The target is an oxidoreductase molybdopterin-binding domain-containing protein from the bacterium Halomonas, and the stretch modelled here may be only one domain of it. Domains of this family typically hold a molybdenum cofactor used in redox chemistry. Its sequence, numbered from the first residue shown, is:

Target: MAATVLRRYMRSYPWRSWVLGVGLGVLLTPTTSMAETLRLIDGDDTKAISVDQLRQQSNHQFDLFDPYQGESVTMRGMPFKDFLTRHFGRVPTTLSFTAWDGYQVTLDGWEDANWYLVTIEDDQPLTLRSRGPVRLVERDYANRDVNNLREFNNWIWMIRSIEAVGSS

The binder is a nanobody, a single antibody domain that reaches its target mainly through three loops, CDR1, CDR2 and CDR3. Its residues are also counted sequentially along the chain, not by an antibody numbering scheme.

Starting binder: QVQLQESGGGLVQAGGSLRLSCAASGNTDDIFSLGWYRQAPGKEREFVAGISGGGTRYADSVKGRFTISRDNAKNTVYLQMNSLKPEDTAVYYCAAFTDDKVELYWGQGTQVTVSS

Predicted starting complex, target first:
Amino acid sequence: MAATVLRRYMRSYPWRSWVLGVGLGVLLTPTTSMAETLRLIDGDDTKAISVDQLRQQSNHQFDLFDPYQGESVTMRGMPFKDFLTRHFGRVPTTLSFTAWDGYQVTLDGWEDANWYLVTIEDDQPLTLRSRGPVRLVERDYANRDVNNLREFNNWIWMIRSIEAVGSS
Amino acid sequence: QVQLQESGGGLVQAGGSLRLSCAASGNTDDIFSLGWYRQAPGKEREFVAGISGGGTRYADSVKGRFTISRDNAKNTVYLQMNSLKPEDTAVYYCAAFTDDKVELYWGQGTQVTVSS
């Protein structure tokens, strides 16, 4: 039990397991992070934006009852419509999303200003284990039944790539 | 390394049910997502269901009929398949995704055949 927990901690945070004895406050080896990027695909154009950059741009904060977690969460993110305009130069009608675990979905309706890319929940950066590093949620879902997750099927987590589909 | 062992496949009549199991072993601490894929003859392997820290999700073709669940104590993921249709006939593969290199591991697959 204890050895398994320690091993998981070391593998999930690829810290070198030693601590330097200098009295400067923090002498931990840097965590070796996976290079985490969000890929954006528009026809022949492919680019990657770092998750760190997305976190720095996540300047909109709101409280939301998250039906998938069954509790209220303080989220930080950015308006998805603004993100699309910035990176695609337009709001594409149809987007295809791929998650880090291979889930793929094609959806439309992106003129709706309710969509937010979320990178931080309860002041913690999202990770692959916590629905991240990038999620897509609706800030206002009106009268939907939070106990009926089918009404939230268009929320996406663990986003790896976003592709503009077709001529839009 | 992660090893995955599927079981529970077989022959069943339309409208019937099967429960697939996938036991994970090896370096399971690195796994961030477990799921089920399927491949029908002549078709590409397709996502069926997944379970991760974000919850569960399902392909549109199986929503309401299939349920994925996990027993963390046994490092085992299950796929309960109800109201089976001939279109569900495929080899079902368990998949594990690990987060230190975002690597994908597959089981050997288990055949599900849904008759008439």
């Amino acid at each position: 039990m204890a050895a398994t927990v320690l091993r998981r901690y070391m593998r999930s945070y690829p810290w070198r397991s030693w601590v330097l004895g200098v009295g400067l406050g923090v002498l931990l080896t840097p965590t070796t992070s996976m290079a985490e990027t969000l890929r954006l695909i528009d026809g022949d154009d492919t680019k990657a934006i770092s998750v760190d950059q997305l976190r720095q741009q996540s300047n909109h904060q709101f409280d939301l009852f998250d039906p998938y977690q069954g509790e209220s969460v303080t989220m930080r993110g950015m308006p998805f419509k603004d993100f699309l305009t910035r990176h695609f130069g337009r709001v594409p009608t149809t987007l295809s999303f791929t998650a880090w675990d291979g889930y793929q979905v094609t959806l439309d309706g992106w003129e709706d200003a309710n969509w937010y890319l979320v990178t931080i929940e309860d002041d913690q950066p999202l990770t692959l284990r916590s629905r991240g590093p990038v999620r897509l949620v609706e800030r206002d879902y009106a009268n939907r039944d939070v106990n009926n997750l089918r009404e939230f099927n268009n929320w996406i987590w663990m986003i790896r790539s976003i592709e503009a589909v077709g001529s839009s | 390394q992660v090893q995955l062992q599927e079981s529970g496949g077989g022959l069943v009549q339309a409208g019937g049910s099967l429960r697939l199991s996938c036991a994970a072993s090896g370096n399971t601490d690195d796994i961030f997502s477990l799921g089920w894929y399927r491949q029908a003859p002549g078709k590409e392997r397709e996502f069926v269901a997944g379970i991760s820290g974000g919850g569960t999700r399902y392909a549109d073709s199986v929503k309401g009929r299939f349920t994925i669940s996990r027993d963390n104590a046994k490092n085992t993921v299950y796929l309960q398949m109800n109201s089976l249709k001939p279109e569900d006939t495929a080899v079902y593969y368990c998949a594990a995704f690990t987060d230190d290199k975002v690597e994908l591991y597959w089981g050997q697959g288990t055949q599900v055949t849904v008759s008439s």

The site on the target mixes greasy and charged surface. Met34, Trp100, Leu128, Trp157 and Met158 offer hydrophobic or aromatic contact, Tyr103 adds another ring, and Asp101 and Arg129 bring opposite charges. In the starting design, binder Phe32 in CDR1 lies against target Trp100, Leu128 and Met158, while binder Ser33 hydrogen-bonds to target Asp101. Binder Arg57 in CDR2 forms a salt bridge with the same Asp101, touches target Tyr103 and Trp157, and hydrogen-bonds to the backbone of Trp157. In CDR3, binder Asp99 pairs with target Arg129, and Phe97 and Val102 add nonpolar contact. Every structure here is modelled, and every effect on binding is a computed judgement, drawn from how a structure prediction model rates the interface, with nothing measured in the laboratory.

The starting design is the first reference. The first candidate carries glutamine in place of Asp30, a CDR1 residue whose backbone hydrogen-bonds to target Arg129. Predicted affinity stays about level, and the reference is kept. Although the pose moves, Gln30 makes the same backbone hydrogen bond. That probably explains the small effect, since a bond made by the backbone does not depend directly on the side chain's charge.

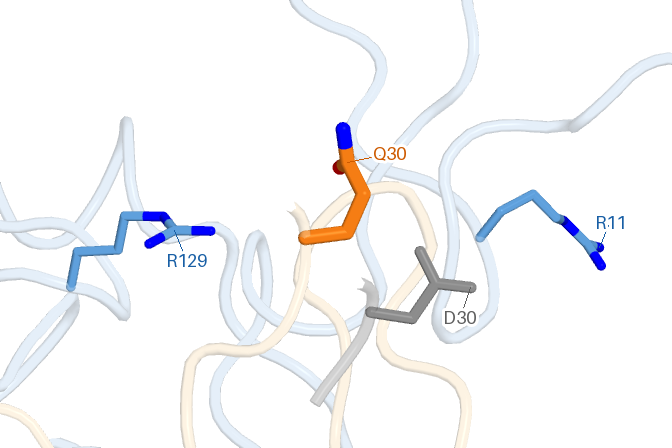
Glutamine (orange) in place of binder Asp30 (gray), with target Arg11 and Arg129 in blue. Here and below, any dashes link polar atoms that lie close in one sampled model; the text follows the consensus of the predictions, so the two can differ.

The second candidate combines two mutations: tyrosine in place of Ser33 in CDR1, and alanine in place of Gly55 in CDR2. Ser33 hydrogen-bonds to target Asp101 and rests against it, and Gly55 only grazes target Trp157. The pair is predicted to boost binding by a large margin, and the double mutant becomes the reference. Tyr33 keeps the hydrogen bond to Asp101 and also reaches Met158, while Ala55 now meets target Tyr68. Elsewhere, binder Phe32 gains Arg129 but loses Met158. The larger contact surface at both positions may contribute, but the two mutations come together and neither can claim the gain.

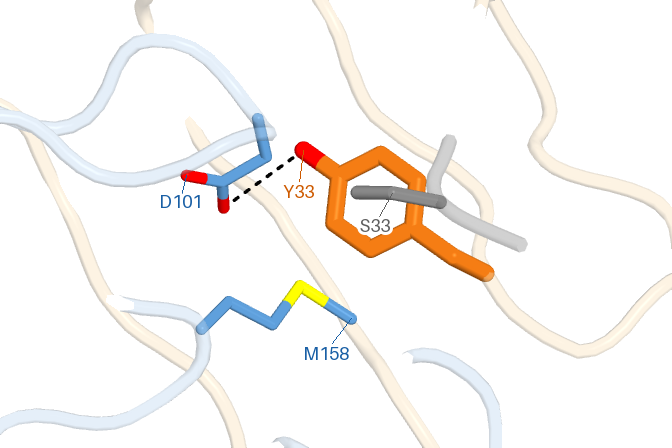
Tyrosine in place of binder Ser33, beside target Asp101 and Met158.

Next comes methionine in place of Phe32, the CDR1 residue that now sits against target Leu128 and Arg129. This candidate scores far below the reference, which stays unchanged. Met32 still touches both Leu128 and Arg129, so the listed contacts at this position do not account for the drop. Methionine is hydrophobic but has no aromatic ring, and that loss is a plausible part of the cause. Binder Ser52 also loses its contact with target Trp157 as the pose changes.

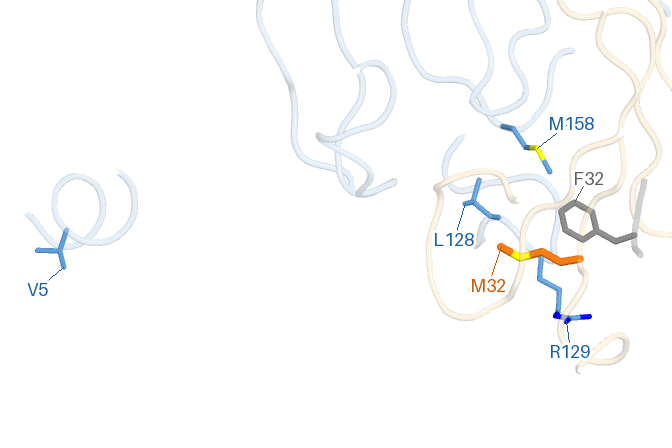
Methionine in place of binder Phe32, near target Val5, Leu128, Arg129 and Met158.

Another candidate has valine in place of Tyr58 in CDR2 and asparagine in place of Asp99 in CDR3. Tyr58 makes only marginal contact with target Tyr103, whereas Asp99 holds a salt bridge with target Arg129. Together the mutations leave predicted affinity roughly where it was, and neither is carried forward. Val58 remains marginal, and Asn99, which has no charge, keeps only a glancing contact with Arg129. The salt bridge therefore appears to add little in this setting, unless the change at position 58 hides a cost.

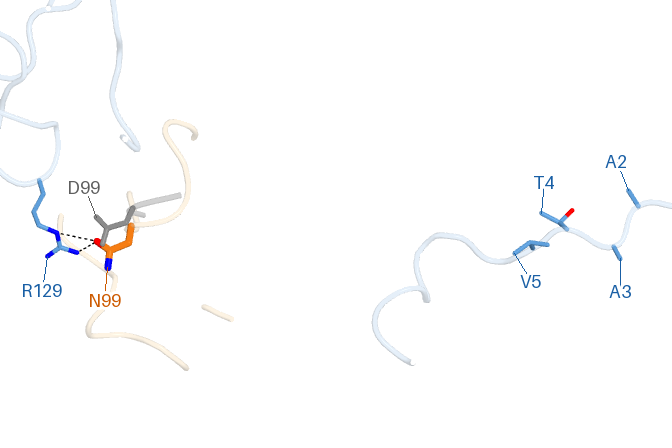
Asparagine in place of binder Asp99, with target Ala2, Ala3, Thr4, Val5 and Arg129.

The mutation to aspartate in place of Phe32 returns to the CDR1 residue touching target Leu128 and Arg129. It is predicted to diminish binding, plainly though not drastically, so the reference stands. Asp32 forms a new salt bridge with target Arg131, and binder Asp30 takes over a salt bridge with Arg129 as Asp99 loses its own. These charge pairs evidently do not compensate in the prediction, probably because aspartate cannot supply the nonpolar, aromatic surface of phenylalanine.

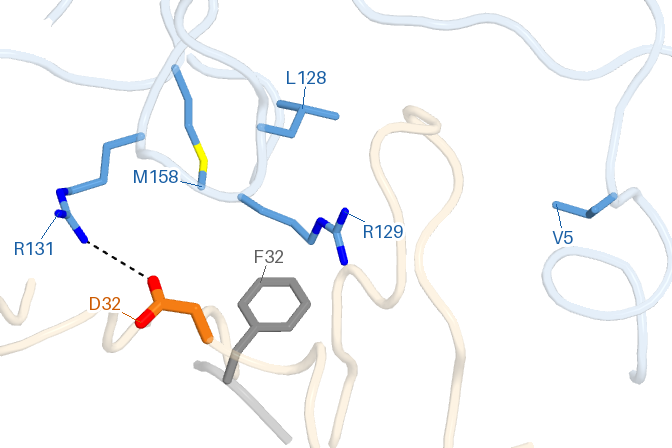
Aspartate in place of binder Phe32, with target Leu128, Arg129, Arg131 and Met158 among the residues drawn.

Two aromatic residues change in the following candidate: leucine replaces Phe32, and histidine replaces Phe97 in CDR3. Phe32 touches target Leu128 and Arg129, and Phe97 lies against target Trp100 and Asp101. Binding is expected to be severely reduced, and both mutations are dropped. The modelled placement is too uncertain for new contacts to be read. Loss of aromatic surface at either position could be responsible, and this pair cannot separate them.

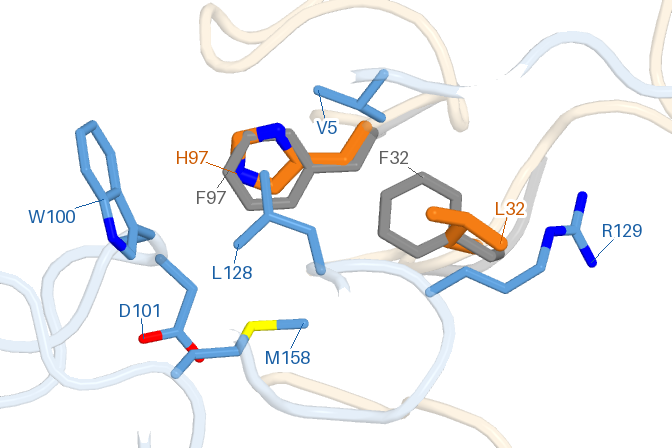
Leucine in place of binder Phe32 and histidine in place of Phe97, laid onto the pose of the reference, near target Trp100, Asp101, Leu128 and Arg129.

Phenylalanine in place of Tyr33 removes a single hydroxyl group from a residue that hydrogen-bonds to target Asp101 and also touches Met158. The candidate scores level with the reference, which is retained. Phe33 still rests against Asp101 but loses the hydrogen bond and the Met158 contact, while binder Phe32 picks up Met158. The aromatic ring seems to matter more here than the hydroxyl, since the prediction tolerates losing the latter.

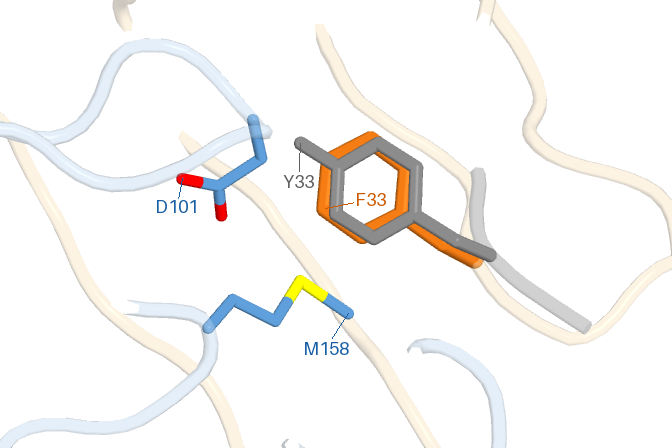
Phenylalanine in place of binder Tyr33, beside target Asp101 and Met158.

At the edge of the interface, one candidate has serine in place of Asp29 in CDR1 and glycine in place of Lys101 in CDR3. Asp29 has only slight contact with target Arg129, and Lys101 has no steady partner on the target. The combined effect on predicted binding is negligible, and the reference keeps its original residues. Ser29 remains as peripheral as before, Gly101 comes only marginally near Leu128, and binder Val102 gains a contact with target Ala35. Side chains that do so little at the interface would be expected to be replaceable.

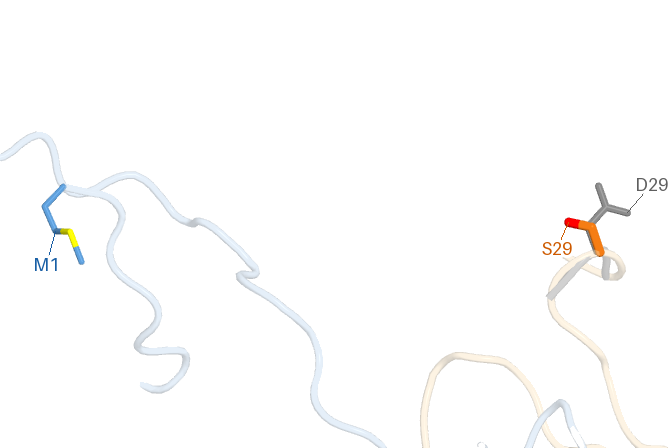
Serine in place of binder Asp29, with target Met1 nearby.

A further double mutant places alanine in place of Tyr33 and phenylalanine in place of Asp99. Tyr33 hydrogen-bonds to target Asp101 and touches Met158, and Asp99 forms the salt bridge with target Arg129. The pair is predicted to destabilize the complex strongly, so neither mutation is kept. No trustworthy placement emerges from which to read contacts. Alanine removes the ring at position 33, while phenylalanine puts a bulky nonpolar group where a charge had been; either change, or both, may be at fault.

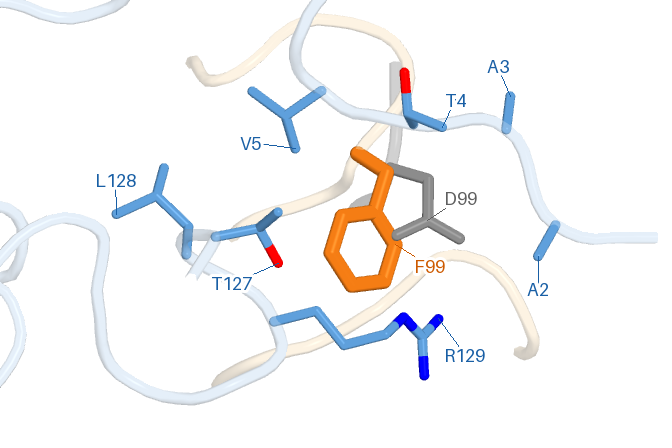
Phenylalanine in place of binder Asp99, laid onto the pose of the reference, with target Thr127, Leu128 and Arg129 among the residues drawn.

Leucine in place of Phe32 appears again, this time with proline in place of Ala55 in CDR2. Phe32 contacts target Leu128 and Arg129, and Ala55 touches target Tyr68. Predicted affinity falls sharply, and the reference remains in place. Again the model gives no reliable pose for the variant. Proline restricts the backbone and may disturb the loop, but the leucine is also present, so the effect of proline alone stays unknown.

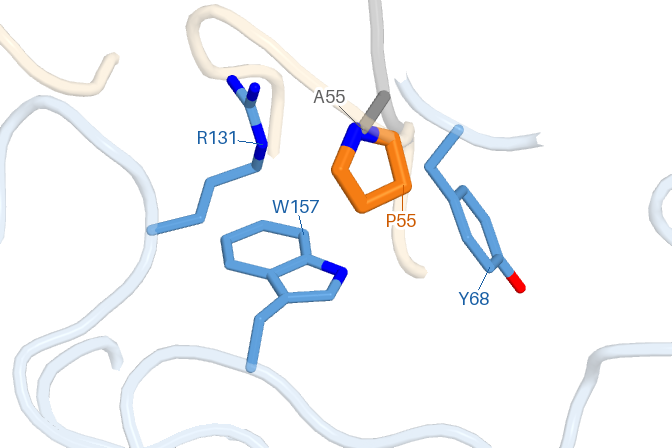
Proline in place of binder Ala55, laid onto the pose of the reference, near target Tyr68, Arg131 and Trp157.

Isoleucine in place of Tyr33 exchanges the aromatic residue that engages target Asp101 and Met158 for a branched aliphatic one. This candidate scores clearly below the reference and is set aside. Ile33 finds no steady contact on the target. Binder Leu34 instead approaches Asp101 and Met158, Phe32 loses Leu128, and Phe97 exchanges Trp100 and Asp101 for Leu128. Isoleucine is hydrophobic but not aromatic, so lacking a ring is a likely reason for the loss.

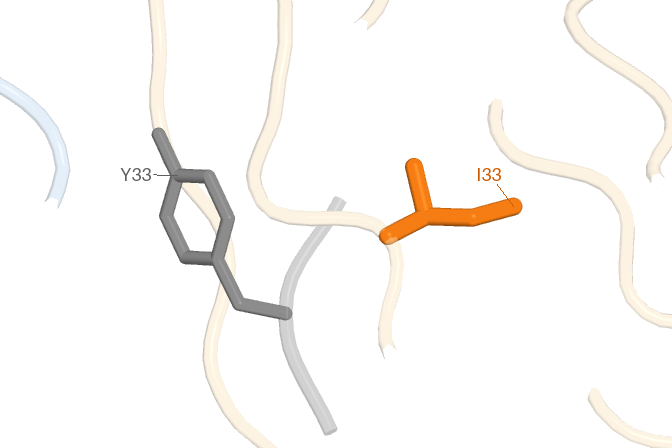
Isoleucine in place of binder Tyr33, with the old binder laid onto the new pose and no target residue close enough to be drawn.

In CDR3, threonine in place of Val102 alters a residue that rests against target Leu128. The mutation makes no appreciable difference to predicted binding, and valine stays in the reference. Thr102 retains Leu128 and adds contact with target Ser33. Threonine is close to valine in size, which may be why the exchange costs so little despite its added polarity.

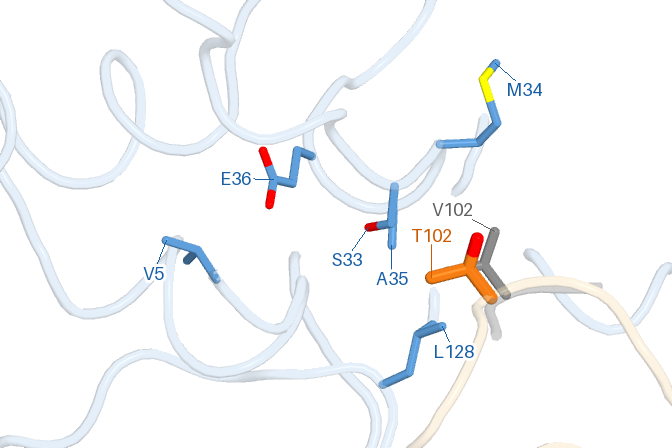
Threonine in place of binder Val102, with target Ser33, Met34, Ala35 and Leu128 among the residues drawn.

Another pairing joins leucine in place of Phe32 with phenylalanine in place of Tyr58. Phe32 touches target Leu128 and Arg129, and Tyr58 has little more than fringe contact with target Tyr103. Binding is predicted to weaken greatly, leaving the reference as it was. The placement is once more too uncertain to yield contacts. Since phenylalanine at position 58 removes only a hydroxyl from a peripheral residue, the leucine is the likelier source of the trouble, though this pair does not prove it.

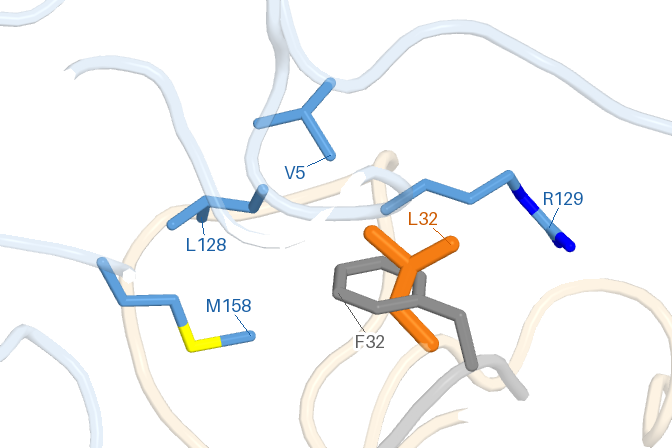
Leucine in place of binder Phe32, laid onto the pose of the reference, near target Val5, Leu128, Arg129 and Met158.

Isoleucine in place of Val102 slightly enlarges the CDR3 side chain that contacts target Leu128. It neither raises nor lowers predicted affinity to any meaningful degree, and the reference is unchanged. Ile102 keeps Leu128 and adds Ser33, Met34 and Trp100 on the target. The contacts do not explain why this wider reach brings no predicted gain.

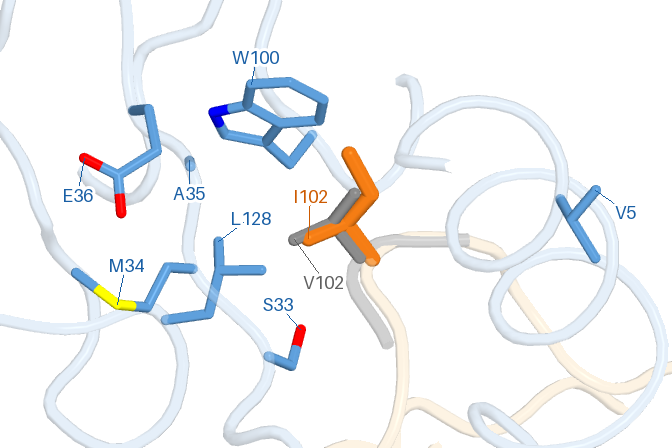
Isoleucine in place of binder Val102, near target Ser33, Met34, Trp100 and Leu128.

The next candidate has phenylalanine in place of Ser52 in CDR2. Ser52 makes a backbone hydrogen bond to target Arg131 and touches both Arg131 and Trp157. The mutation is predicted to stabilize the complex by a clear margin, and Phe52 joins Tyr33 and Ala55 in the new reference. Phe52 spreads across target Arg129, Arg131, Trp157 and Met158, although the backbone hydrogen bond is gone. Binder Phe32 also regains Met158, and Asp100 gains a hydrogen bond to target Thr127. A large aromatic side chain suits this mostly broad, nonpolar patch better than small serine, which is the probable source of the gain.

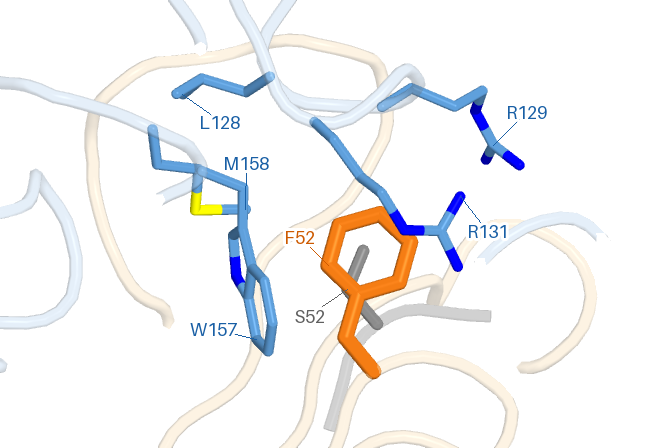
Phenylalanine in place of binder Ser52, with target Leu128, Arg129, Arg131, Trp157 and Met158.

Against this reference, aspartate in place of Val102 brings a negative charge to a residue now touching target Met34, Ala35 and Leu128. The outcome is essentially neutral, and valine is retained. Asp102 hydrogen-bonds to target Ser33 and keeps Leu128 but gives up Met34 and Ala35. The new polar contact may offset the lost nonpolar ones. The hydrogen bond from binder Asp100 to Thr127 also disappears, without a visible penalty overall.

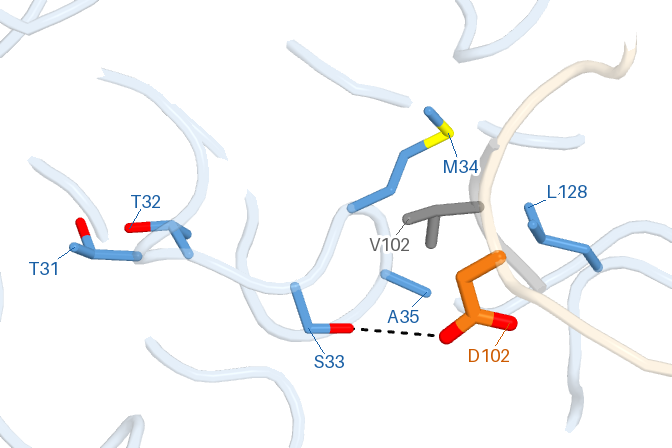
Aspartate in place of binder Val102, with target Ser33, Met34, Ala35 and Leu128 among the residues drawn.

Two residues that meet target Asp101 change together in the following candidate: arginine replaces Tyr33, and histidine replaces Arg57. Tyr33 hydrogen-bonds to Asp101; Arg57 forms a salt bridge with it, touches Tyr103 and Trp157, and hydrogen-bonds to the backbone of Trp157. The double mutant scores far below the reference and is not carried forward. Arg33 forms its own salt bridge with Asp101 and touches Met158, whereas His57 retains only Tyr103 and Trp157. Moving the charge pair to position 33 does not seem to replace what Arg57 provides, though the loss of the aromatic ring at 33 may weigh as much.

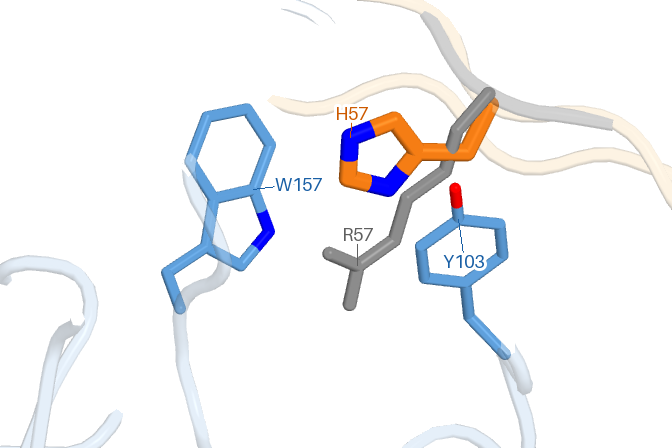
Histidine in place of binder Arg57, with the old binder laid onto the new pose, beside target Tyr103 and Trp157.

Threonine in place of Arg57 tests that CDR2 position alone, removing the residue that pairs with target Asp101 and bonds to the backbone of Trp157. The mutation is expected to reduce affinity plainly, and arginine remains. Thr57 still touches Tyr103 and Trp157, but the salt bridge and the hydrogen bond are both lost. Threonine is shorter and uncharged, so it cannot pair with Asp101, a likely reason for the decline. Binder Phe32 also loses Met158, and Asp100 loses Thr127.

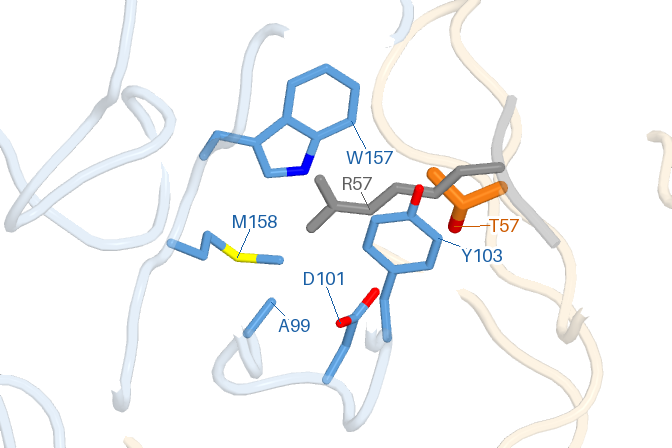
Threonine in place of binder Arg57, with target Ala99, Asp101, Tyr103, Trp157 and Met158.

The best design overall is therefore the reference carrying Tyr33, Phe52 and Ala55, which is predicted to bind far better than the starting design.

Best design: QVQLQESGGGLVQAGGSLRLSCAASGNTDDIFYLGWYRQAPGKEREFVAGIFGGATRYADSVKGRFTISRDNAKNTVYLQMNSLKPEDTAVYYCAAFTDDKVELYWGQGTQVTVSS

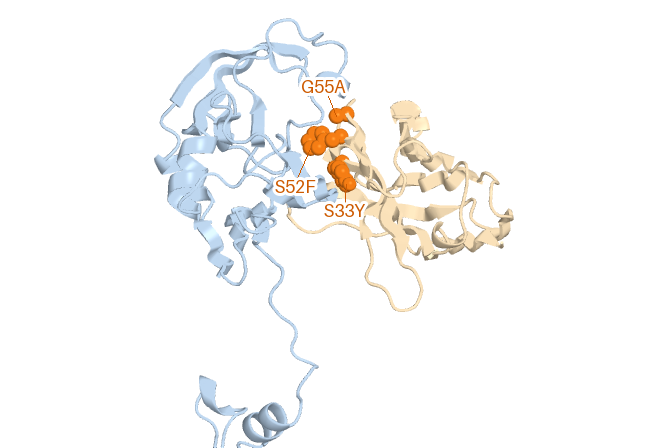
The whole modelled complex, target pale blue and binder pale orange, with the side chains that differ from the start, at positions 33, 52 and 55, as orange spheres.

Taken together, the predictions favor a binder that covers the target's nonpolar surface with aromatic side chains and anchors to Asp101 with a positive charge. Position 32 favors phenylalanine: methionine and aspartate each lower the predicted binding alone, and leucine appears only in pairs that fare badly. Position 33 favors an aromatic residue against Asp101. Phenylalanine serves about as well as tyrosine, so the hydroxyl is dispensable, while isoleucine is worse. The large gain on introducing Tyr33 is shared with Ala55, whose own contribution is unresolved.

Position 52 favors phenylalanine, which spans Arg129, Arg131, Trp157 and Met158. Position 57 favors arginine, whose long, charged side chain reaches both Asp101 and the backbone of Trp157; threonine there is best avoided, and histidine looks doubtful, having been tried only beside another change. Phe97 touches Trp100, Asp101, Leu128 and Met158 in the best design and seems worth keeping, though no variant isolates its role.

Other positions are more forgiving. Position 102 accepts valine, threonine, isoleucine or aspartate with little predicted change, and position 30 accepts glutamine. Losing the charge at position 99 appears tolerable, at least alongside valine at 58. The broader caution is that an added charge pair does not make up for a lost aromatic surface: at position 32, a new salt bridge to Arg131 still leaves the design predicted to bind less well.